# Antibody replacements against Gar1

A lone phenylalanine stands out in this site on Gar1, an H/ACA RNA-protein complex protein from Fervidicoccus fontis. It occupies a loop beside the lysine-rich N-terminal stretch.

Target: MVKVLLKKLGVIEKVATNNLLLVKITDSKNIPNIGNRVLLPDFRGFGKVMDVIGNVNNPYAVIKPFKKEEDLSKYIGQVLLVDERTFTSRKKK

Starting antibody Fv: VH: EVQLVESGPGLVQPSQSLSITCTVSGFSLTDYNVHWVRQSPGKGLEWLGVILKDGAGAYNAAFISRLSITKDNSKSQVFFKMNSLQPNDTAVYYCDRFFDEEKKVGYWGQGTLVTVSA VL: DVLMTQSPLSLPVSLGDQASISCRSSQTVVDSGGEIYLEWYLQKPGQSPKLLIYKASNRAYGVPDRFSGSGSGTDFTLKISRVEAEDLGVYYCFQGAVGYPTFGGGTKLEIK

Predicted structure:
């Protein structure tokens, strides 16, 4: 049993409008629930999942950071993590 | 048989970097996370970070600015690198897999002492 | 950070005594699925820590039945019904449920 139950959500790929970030989801079979918190690699809370967009093979999480900042581009390339028990498994129809 | 073995430099000069290699056997690094813990007289046991089976690292906030944990799955090796060491970083450093529910045991390395000269 | 506070810091005993060690967490160590990520370790002189108790109350493989763990939520206890010489050392509680894992400061079990 794993004591630290973290999973890589993905890497921040783009800054979107309205203080949002797009994260390319690494494991397309495990989609985070909307409203779930996302973490930095030092376990600090970073923000929340607002939406999941894109196709089933290339999903993106739309993330709203908790802090409003003027320049979100500094986060491009940043890895975000989630608790692995907060994913919803995608099932085929 | 599961084993983790740390290999480090023993002695490090102040402000230099520490590199420790954890060589694992009896399991695959793609199946299990590997954690790093140190033990010092001043602060006891401290969890430092983990390399996740999916390849992401996660870290104690006090160390993230100077600590990087990586691995090579094909070599069964985990790499611990910490920059800017000071004398209070003197400790025994462990890699470990912690609890295995199936076998009901914890898996810790034997530890490697790292001394940072004053 | 989840702070793990152990008491006492030092516990002098005579062989054959019962010993009781407390661990308190600053927040619950029970996850959303109801699993308890509270462990007890013993570190004997010159050795790495060894797992005694997992999930608060289950003995690890090979641990004698004189060791028992109890508690839930934020309050946990390790008991040793009859202390033997091989039980001397430092006991640590550990949580892996919330944030990054944290250890208690340790309780040294030693002869009076």
């Amino acid at each position: 049993m794993v004591k630290v139950l973290l999973k890589k959500l993905g890497v921040i790929e783009k800054v979107a409008t309205n203080n949002l970030l797009l994260v390319k989801i690494t494991d397309s079979k495990n989609i985070p629930n909307i409203g779930n918190r996302v973490l930095l690699p030092d376990f600090r809370g970073f923000g929340k999942v607002m939406d999941v967009i894109g196709n089933v093979n290339n999903p993106y999480a739309v993330i709203k950071p908790f802090k409003k900042e003027e320049d979100l581009s500094k986060y491009i390339g940043q890895v975000l993590l989630v608790d692995e028990r907060t994913f919803t498994s995608r099932k085929k129809k | 048989e599961v084993q983790l073995v740390e290999s480090g430099p023993g002695l490090v000069q102040p402000s230099q970097s520490l590199s420790i290699t954890c060589t694992v056997s009896g399991f695959s690094l793609t199946d299990y996370n590997v954690h790093w813990v140190r033990q010092s007289p001043g602060k006891g046991l401290e969890w430092l970070g983990v390399i996740l089976k999916d390849g992401a690292g996660a870290y104690n906030a006090a160390f993230i600015s100077r600590l990087s944990i990586t691995k090579d799955n094909s070599k069964s090796q985990v790499f611990f690198k910490m920059n800017s060491l000071q004398p209070n970083d003197t400790a025994v450093y462990y890699c470990d897999r912690f609890f295995d529910e199936e076998k009901k045991v914890g898996y810790w390395g034997q530890g490697t002492l790292v001394t940072v000269s004053a | 950070d989840v702070l793990m506070t152990q008491s006492p810091l030092s516990l002098p005993v005579s062989l054959g005594d019962q010993a009781s060690i407390s661990c308190r967490s600053s927040q619950t160590v029970v996850d959303s699925g109801g699993e308890i990520y509270l462990e007890w370790y013993l570190q004997k002189p010159g050795q790495s820590p060894k797992l005694l108790i997992y999930k608060a109350s289950n003995r690890a493989y090979g641990v004698p039945d004189r060791f028992s763990g109890s508690g839930s939520g934020t309050d946990f206890t390790l008991k040793i019904s009859r202390v033997e010489a091989e039980d001397l050392g430092v006991y640590y509680c550990f949580q892996g449920a919330v944030g990054y894992p944290t250890f208690g400061g340790g309780t040294k079990l030693e002869i009076k």

Numbering is sequential along each chain. All structures and binding outcomes are computed, and none has been checked by experiment. Each step is compared with the reference, the best design so far.

## Heavy-chain D54N

Heavy-chain D54, in CDR-H2, hydrogen-bonds to the backbone of target K8. What does asparagine do here?

Prediction: Affinity falls sharply in the model, and the antibody cannot be placed reliably. Asparagine has nearly the same shape, so the lost charge near the target's lysines may be responsible.

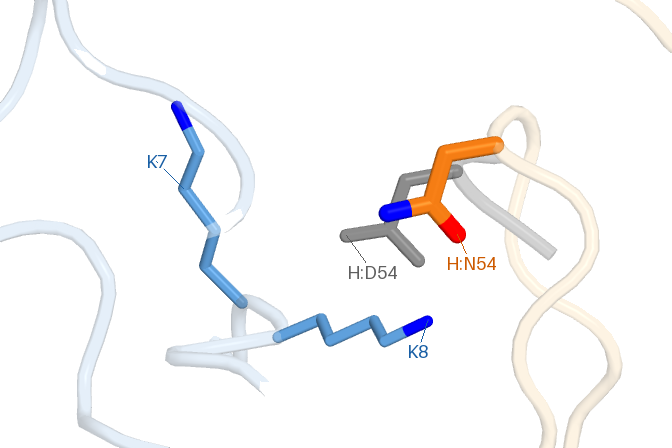
Heavy-chain D54N laid onto the reference pose near target K7 and K8, with the old side chain gray, the new one orange and target residues blue. Only one of the repeated predictions is pictured each time, with dashes for its possible hydrogen bonds; a bond that most other predictions lack is treated as absent in the text.

## Light-chain Y37Q

Light-chain Y37, in CDR-L1, rests against target M1 and K3. How does glutamine compare?

Prediction: It scores far below the reference, with no dependable pose. This arrangement may rely on tyrosine's broad ring.

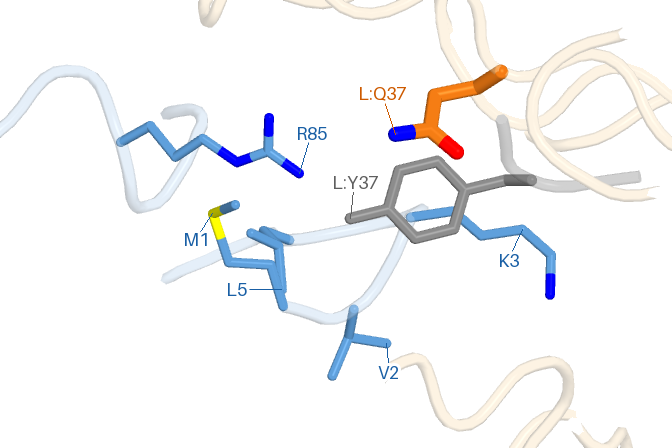
Light-chain Y37Q with target M1, V2, K3, L5 and R85.

## Heavy-chain L52W

Heavy-chain L52, in CDR-H2, meets target L6. What happens with tryptophan?

Prediction: Predicted binding is much weaker and the pose uncertain. The rigid double ring probably crowds a close leucine-to-leucine fit.

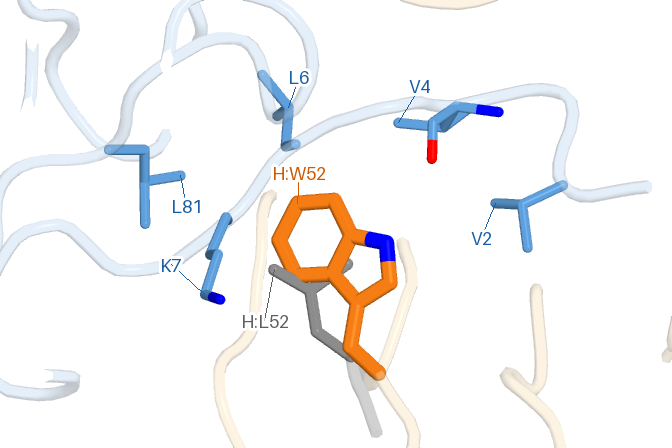
Heavy-chain L52W laid onto the reference pose near target V4, L6 and K7.

## Light-chain Y37H

Can histidine stand in for light-chain Y37 against target M1 and K3?

Prediction: The replacement is predicted to impair binding severely, leaving no trustworthy placement. In this pose, a smaller, more polar ring seems unable to supply tyrosine's surface.

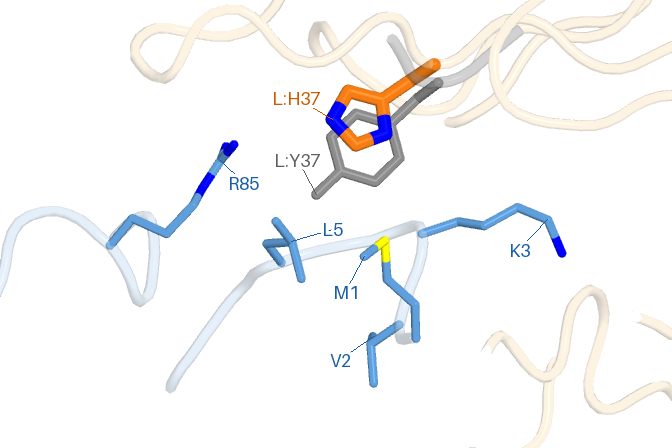
Light-chain Y37H laid onto the reference pose near target M1, K3 and R85.

## Heavy-chain A58W

Heavy-chain A58, in CDR-H2, touches target F43. How does tryptophan fare?

Prediction: Predicted affinity falls steeply, and no clear pose emerges. Space that suits a methyl group may be too tight for an indole.

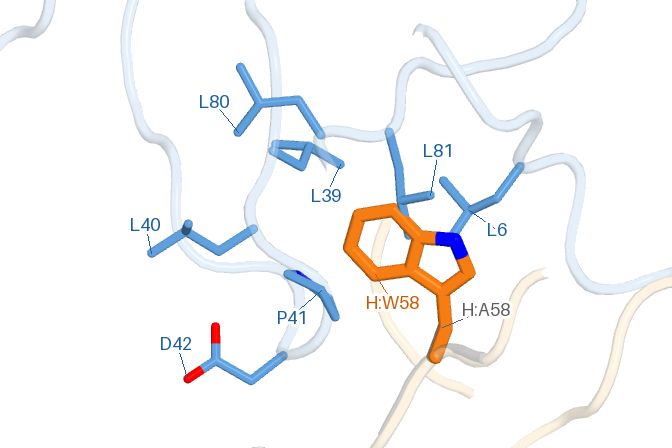
Heavy-chain A58W laid onto the reference pose near target L6, P41, D42 and L81.

## Heavy-chain D54F

What if phenylalanine replaces heavy-chain D54, the partner of target K8's backbone?

Prediction: Predicted binding is greatly reduced, with the complex left unsettled. The ring offers neither charge nor a comparable hydrogen bond, a likely cause.

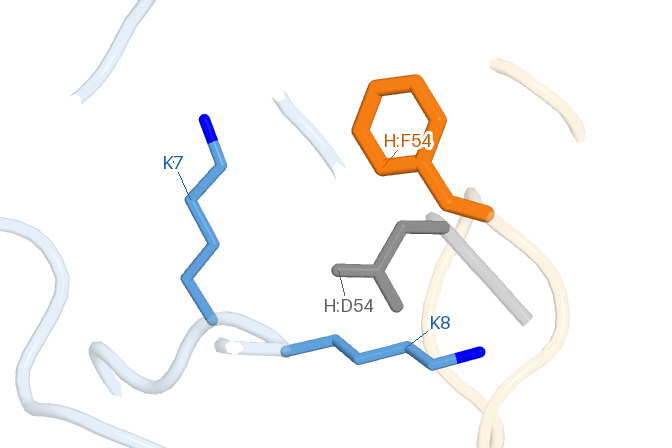
Heavy-chain D54F laid onto the reference pose near target K7 and K8.

## Heavy-chain A56M

Heavy-chain A56, in CDR-H2, lies against target K8. What comes of methionine?

Prediction: The variant scores well below the reference and lacks a reliable pose. A longer side chain may push the loop away from the target.

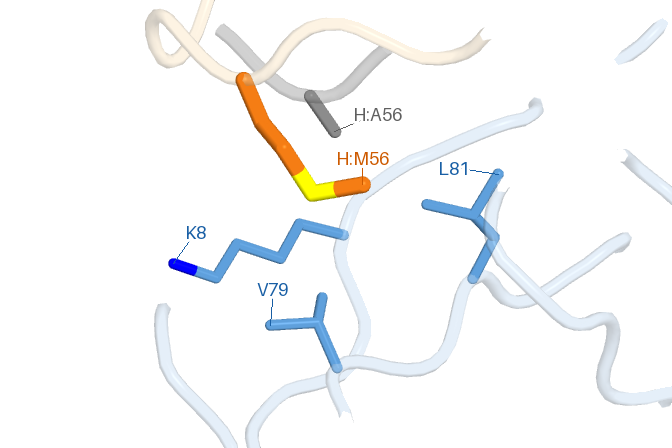
Heavy-chain A56M with target K8, V79 and L81.

## Heavy-chain D100N

Heavy-chain D100, in CDR-H3, has no lasting contact with the target. Does switching to asparagine matter?

Prediction: Predicted binding is far weaker, and the placement becomes doubtful. Direct contacts do not explain this, though loop shape or overall charge might.

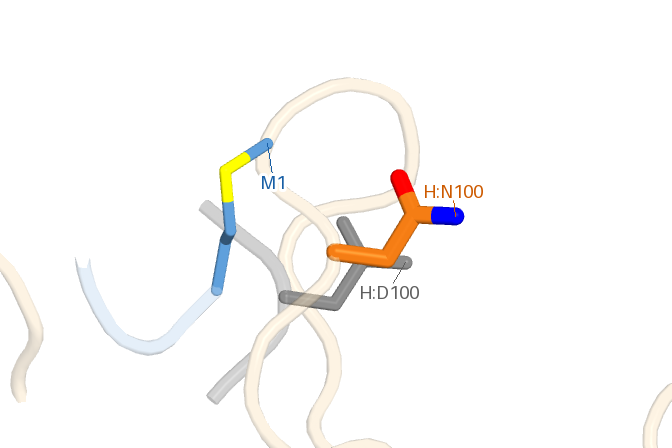
Heavy-chain D100N with target M1.

## Heavy-chain D54Q

How does glutamine handle heavy-chain D54's hydrogen bond to the backbone of target K8?

Prediction: Predicted affinity falls. Q54 only grazes target K7, K8 and N30, and the bond is gone. Heavy-chain L52 reaches target K7 and light-chain Y37 reaches target R85, apparently without compensating. The short, charged aspartate seems to fit best.

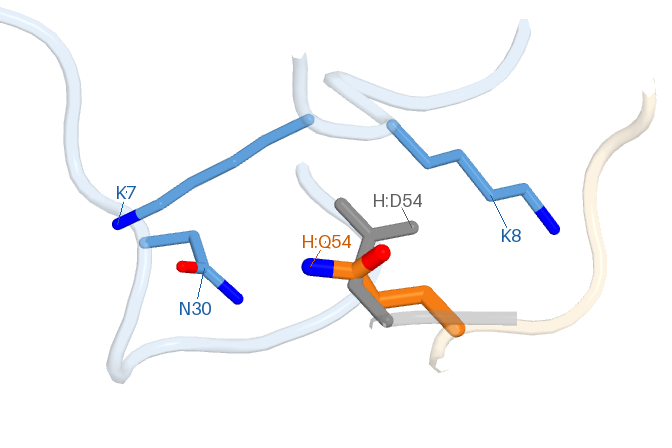
Heavy-chain D54Q with target K7, K8 and N30.

## Light-chain Y100F

Light-chain Y100, in CDR-L3, leans on target F43. What does removing its hydroxyl do?

Prediction: Predicted affinity rises, and this design becomes the reference. F100 keeps the contact, while heavy-chain framework W47 gains one with target V4. The ring appears sufficient, and the hydroxyl may have been awkward to accommodate.

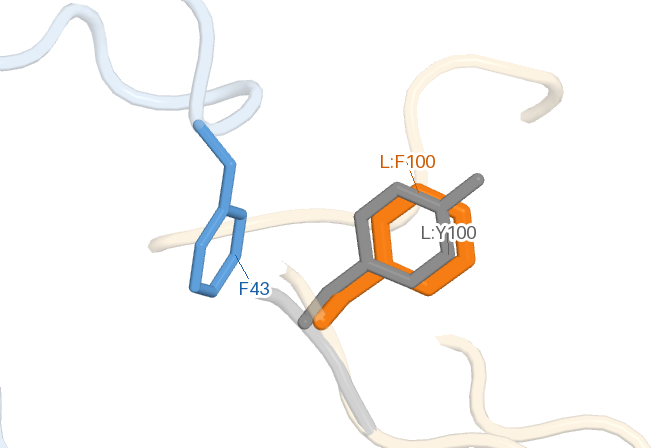
Light-chain Y100F with target F43.

## Heavy-chain F98D

Heavy-chain F98, in CDR-H3, makes no consistent target contact. What follows from aspartate?

Prediction: Predicted binding is improved, so the replacement is carried forward. D98 settles against target K3 and the pose shifts. Heavy-chain H35 and W47 now meet target M1, while heavy-chain E101 leaves it. Heavy-chain W47 and light-chain P101 lose target V4.

An acid plausibly suits the lysine, although no salt bridge is seen. It may also offset heavy-chain K53, whose positive charge now lies near target K3.

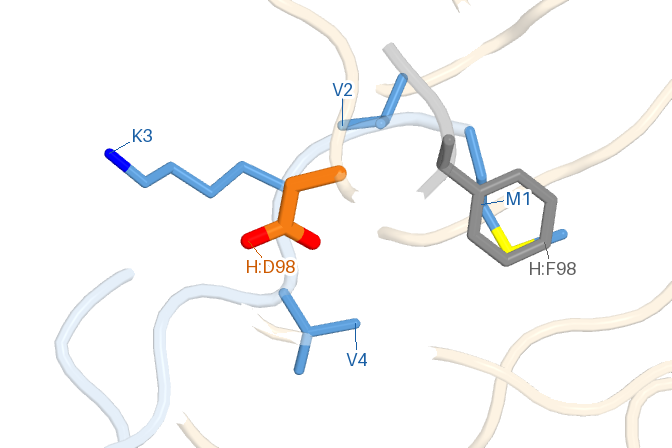
Heavy-chain F98D with target M1, V2, K3 and V4, the old binder laid onto the new pose.

## Heavy-chain L52Y

Heavy-chain L52 still contacts target L6. How does tyrosine perform?

Prediction: It is predicted to impair binding badly, and no convincing pose remains. As with tryptophan, aromatic bulk probably fits poorly.

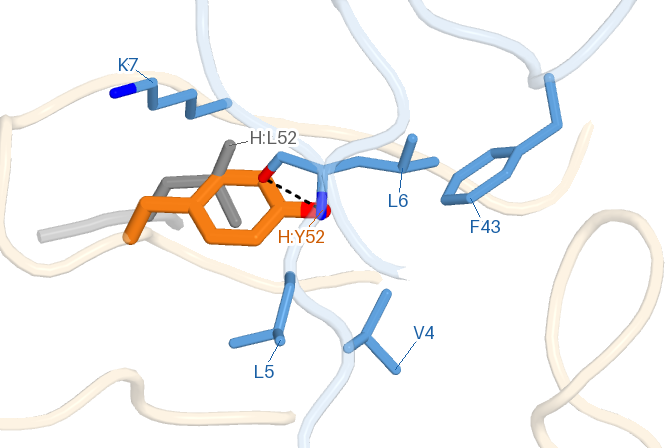
Heavy-chain L52Y with target V4, L6, K7 and F43.

## Light-chain S32H

Light-chain S32, in CDR-L1, brushes target R85, T86 and F87. What does histidine bring?

Prediction: Predicted binding is essentially unchanged, and serine stays. H32 merely skims target R85, suggesting that little depends on it in this design.

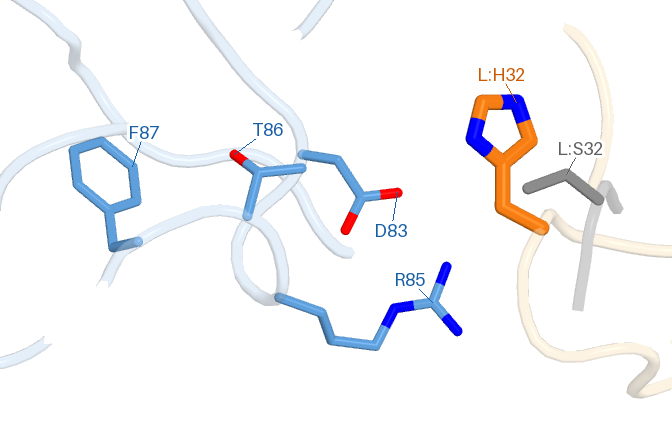
Light-chain S32H with target D83, R85, T86 and F87.

## Heavy-chain A58D

What happens when heavy-chain A58, against target F43, becomes aspartate?

Prediction: Predicted affinity falls a long way, with no secure placement. Extra size may again be the trouble, compounded by charge beside target F43 and the acidic D42.

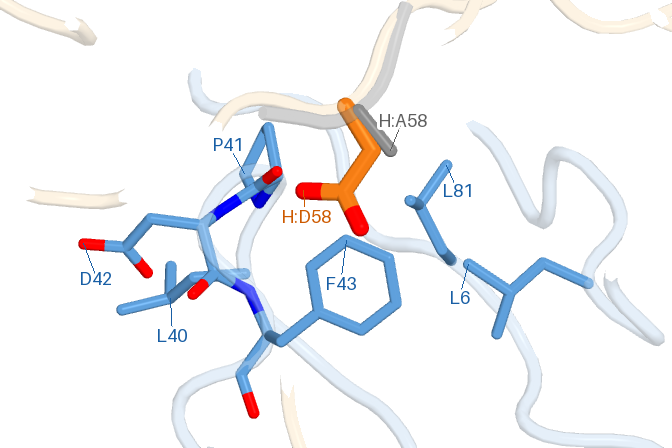
Heavy-chain A58D laid onto the reference pose near target P41, D42 and F43.

## Heavy-chain Y59G

Heavy-chain Y59, in CDR-H2, forms a backbone-to-backbone hydrogen bond with target P41. How does glycine affect binding?

Prediction: Predicted binding is weaker. The bond survives, so contacts do not account for the loss. Glycine may leave this segment too flexible.

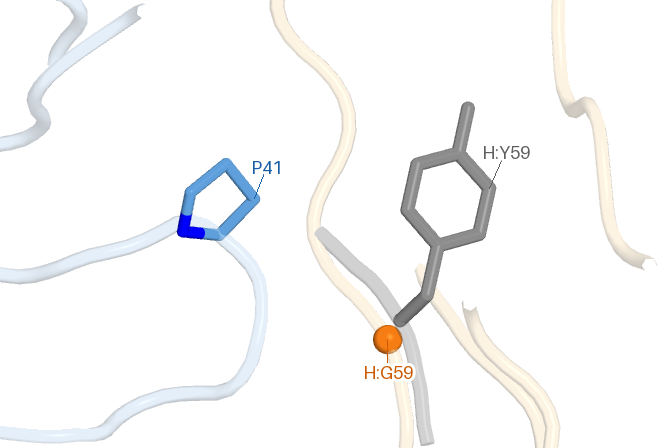
Heavy-chain Y59G with target P41.

## Light-chain Y37Q

Light-chain Y37 now rests against target V2 and L5. What does glutamine do in this setting?

Prediction: It scores above the reference and takes its place. Q37 keeps target V2 but releases L5. Heavy-chain V50 and L52 gain target V4, and heavy-chain F99 gains target M1. With the pose shifted, a slimmer side chain may let the target's N-terminus settle closer, reversing this replacement's earlier result.

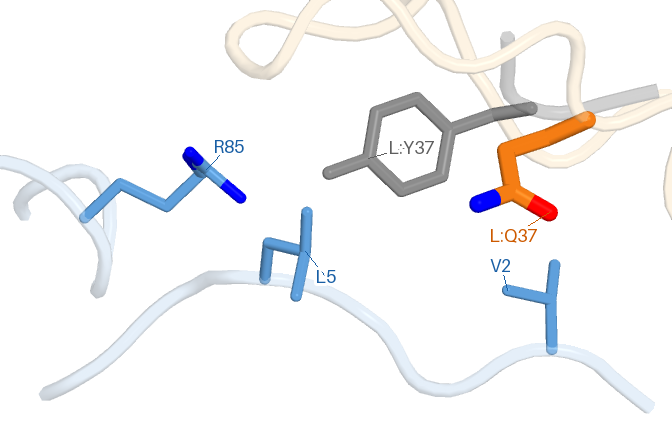
Light-chain Y37Q with target V2, L5 and R85.

## Light-chain F100H

Light-chain F100 sits against target F43. How does histidine compare?

Prediction: Predicted binding is about level, so phenylalanine is kept. H100 holds the contact, and heavy-chain A61 gains target D42. Heavy-chain V50 loses target V4, and light-chain E39 no longer presses against target V2. Either compact ring seems adequate.

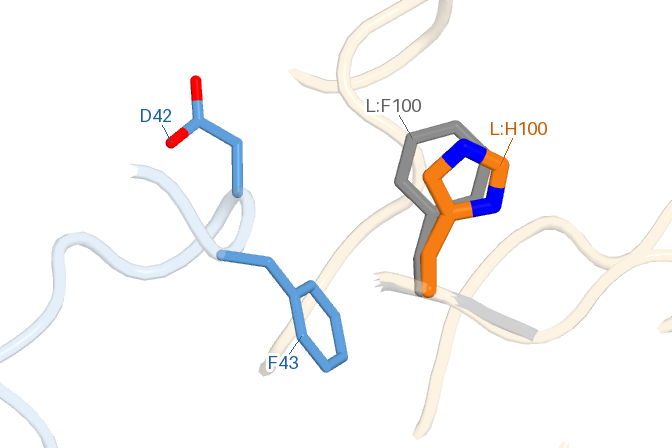
Light-chain F100H with target D42 and F43.

## Heavy-chain F98D with light-chain Y37Q/Y100F

The best design carries these replacements. Its predicted binding is far stronger than the starting antibody's, and its interface is modelled with confidence.

Final design: VH: EVQLVESGPGLVQPSQSLSITCTVSGFSLTDYNVHWVRQSPGKGLEWLGVILKDGAGAYNAAFISRLSITKDNSKSQVFFKMNSLQPNDTAVYYCDRDFDEEKKVGYWGQGTLVTVSA VL: DVLMTQSPLSLPVSLGDQASISCRSSQTVVDSGGEIQLEWYLQKPGQSPKLLIYKASNRAYGVPDRFSGSGSGTDFTLKISRVEAEDLGVYYCFQGAVGFPTFGGGTKLEIK

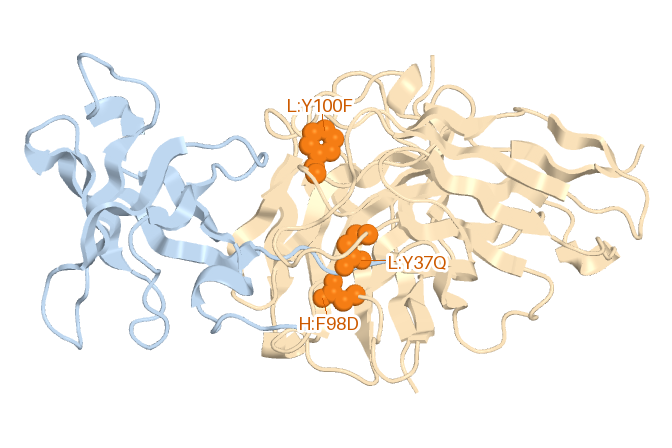
The final complex, with the target pale blue, the antibody pale orange and side chains that differ from the start as orange spheres.

## What does Gar1 want from a binder?

The predictions favor enclosing the target's N-terminus. Target M1 nestles among largely aromatic residues, including heavy-chain H35, W47, F99 and W108 and light-chain Y41 and F94. Heavy-chain F99 hydrogen-bonds to its backbone, and light-chain E39 to that of target V2.

Along the target's lysine-rich stretch, they favor aspartate at heavy-chain 98 for K3 and at heavy-chain 54 for K8, with leucine at heavy-chain 52 against V4 and L6. Target F43 is best served by alanine at heavy-chain 58 and phenylalanine or histidine at light-chain 100. Glutamine at light-chain 37 is favored only in the design with the shifted pose.

The predictions disfavor aromatic bulk at heavy-chain 52, enlarging heavy-chain A56 or A58, neutralizing heavy-chain D54 or D100, and glycine at heavy-chain 59.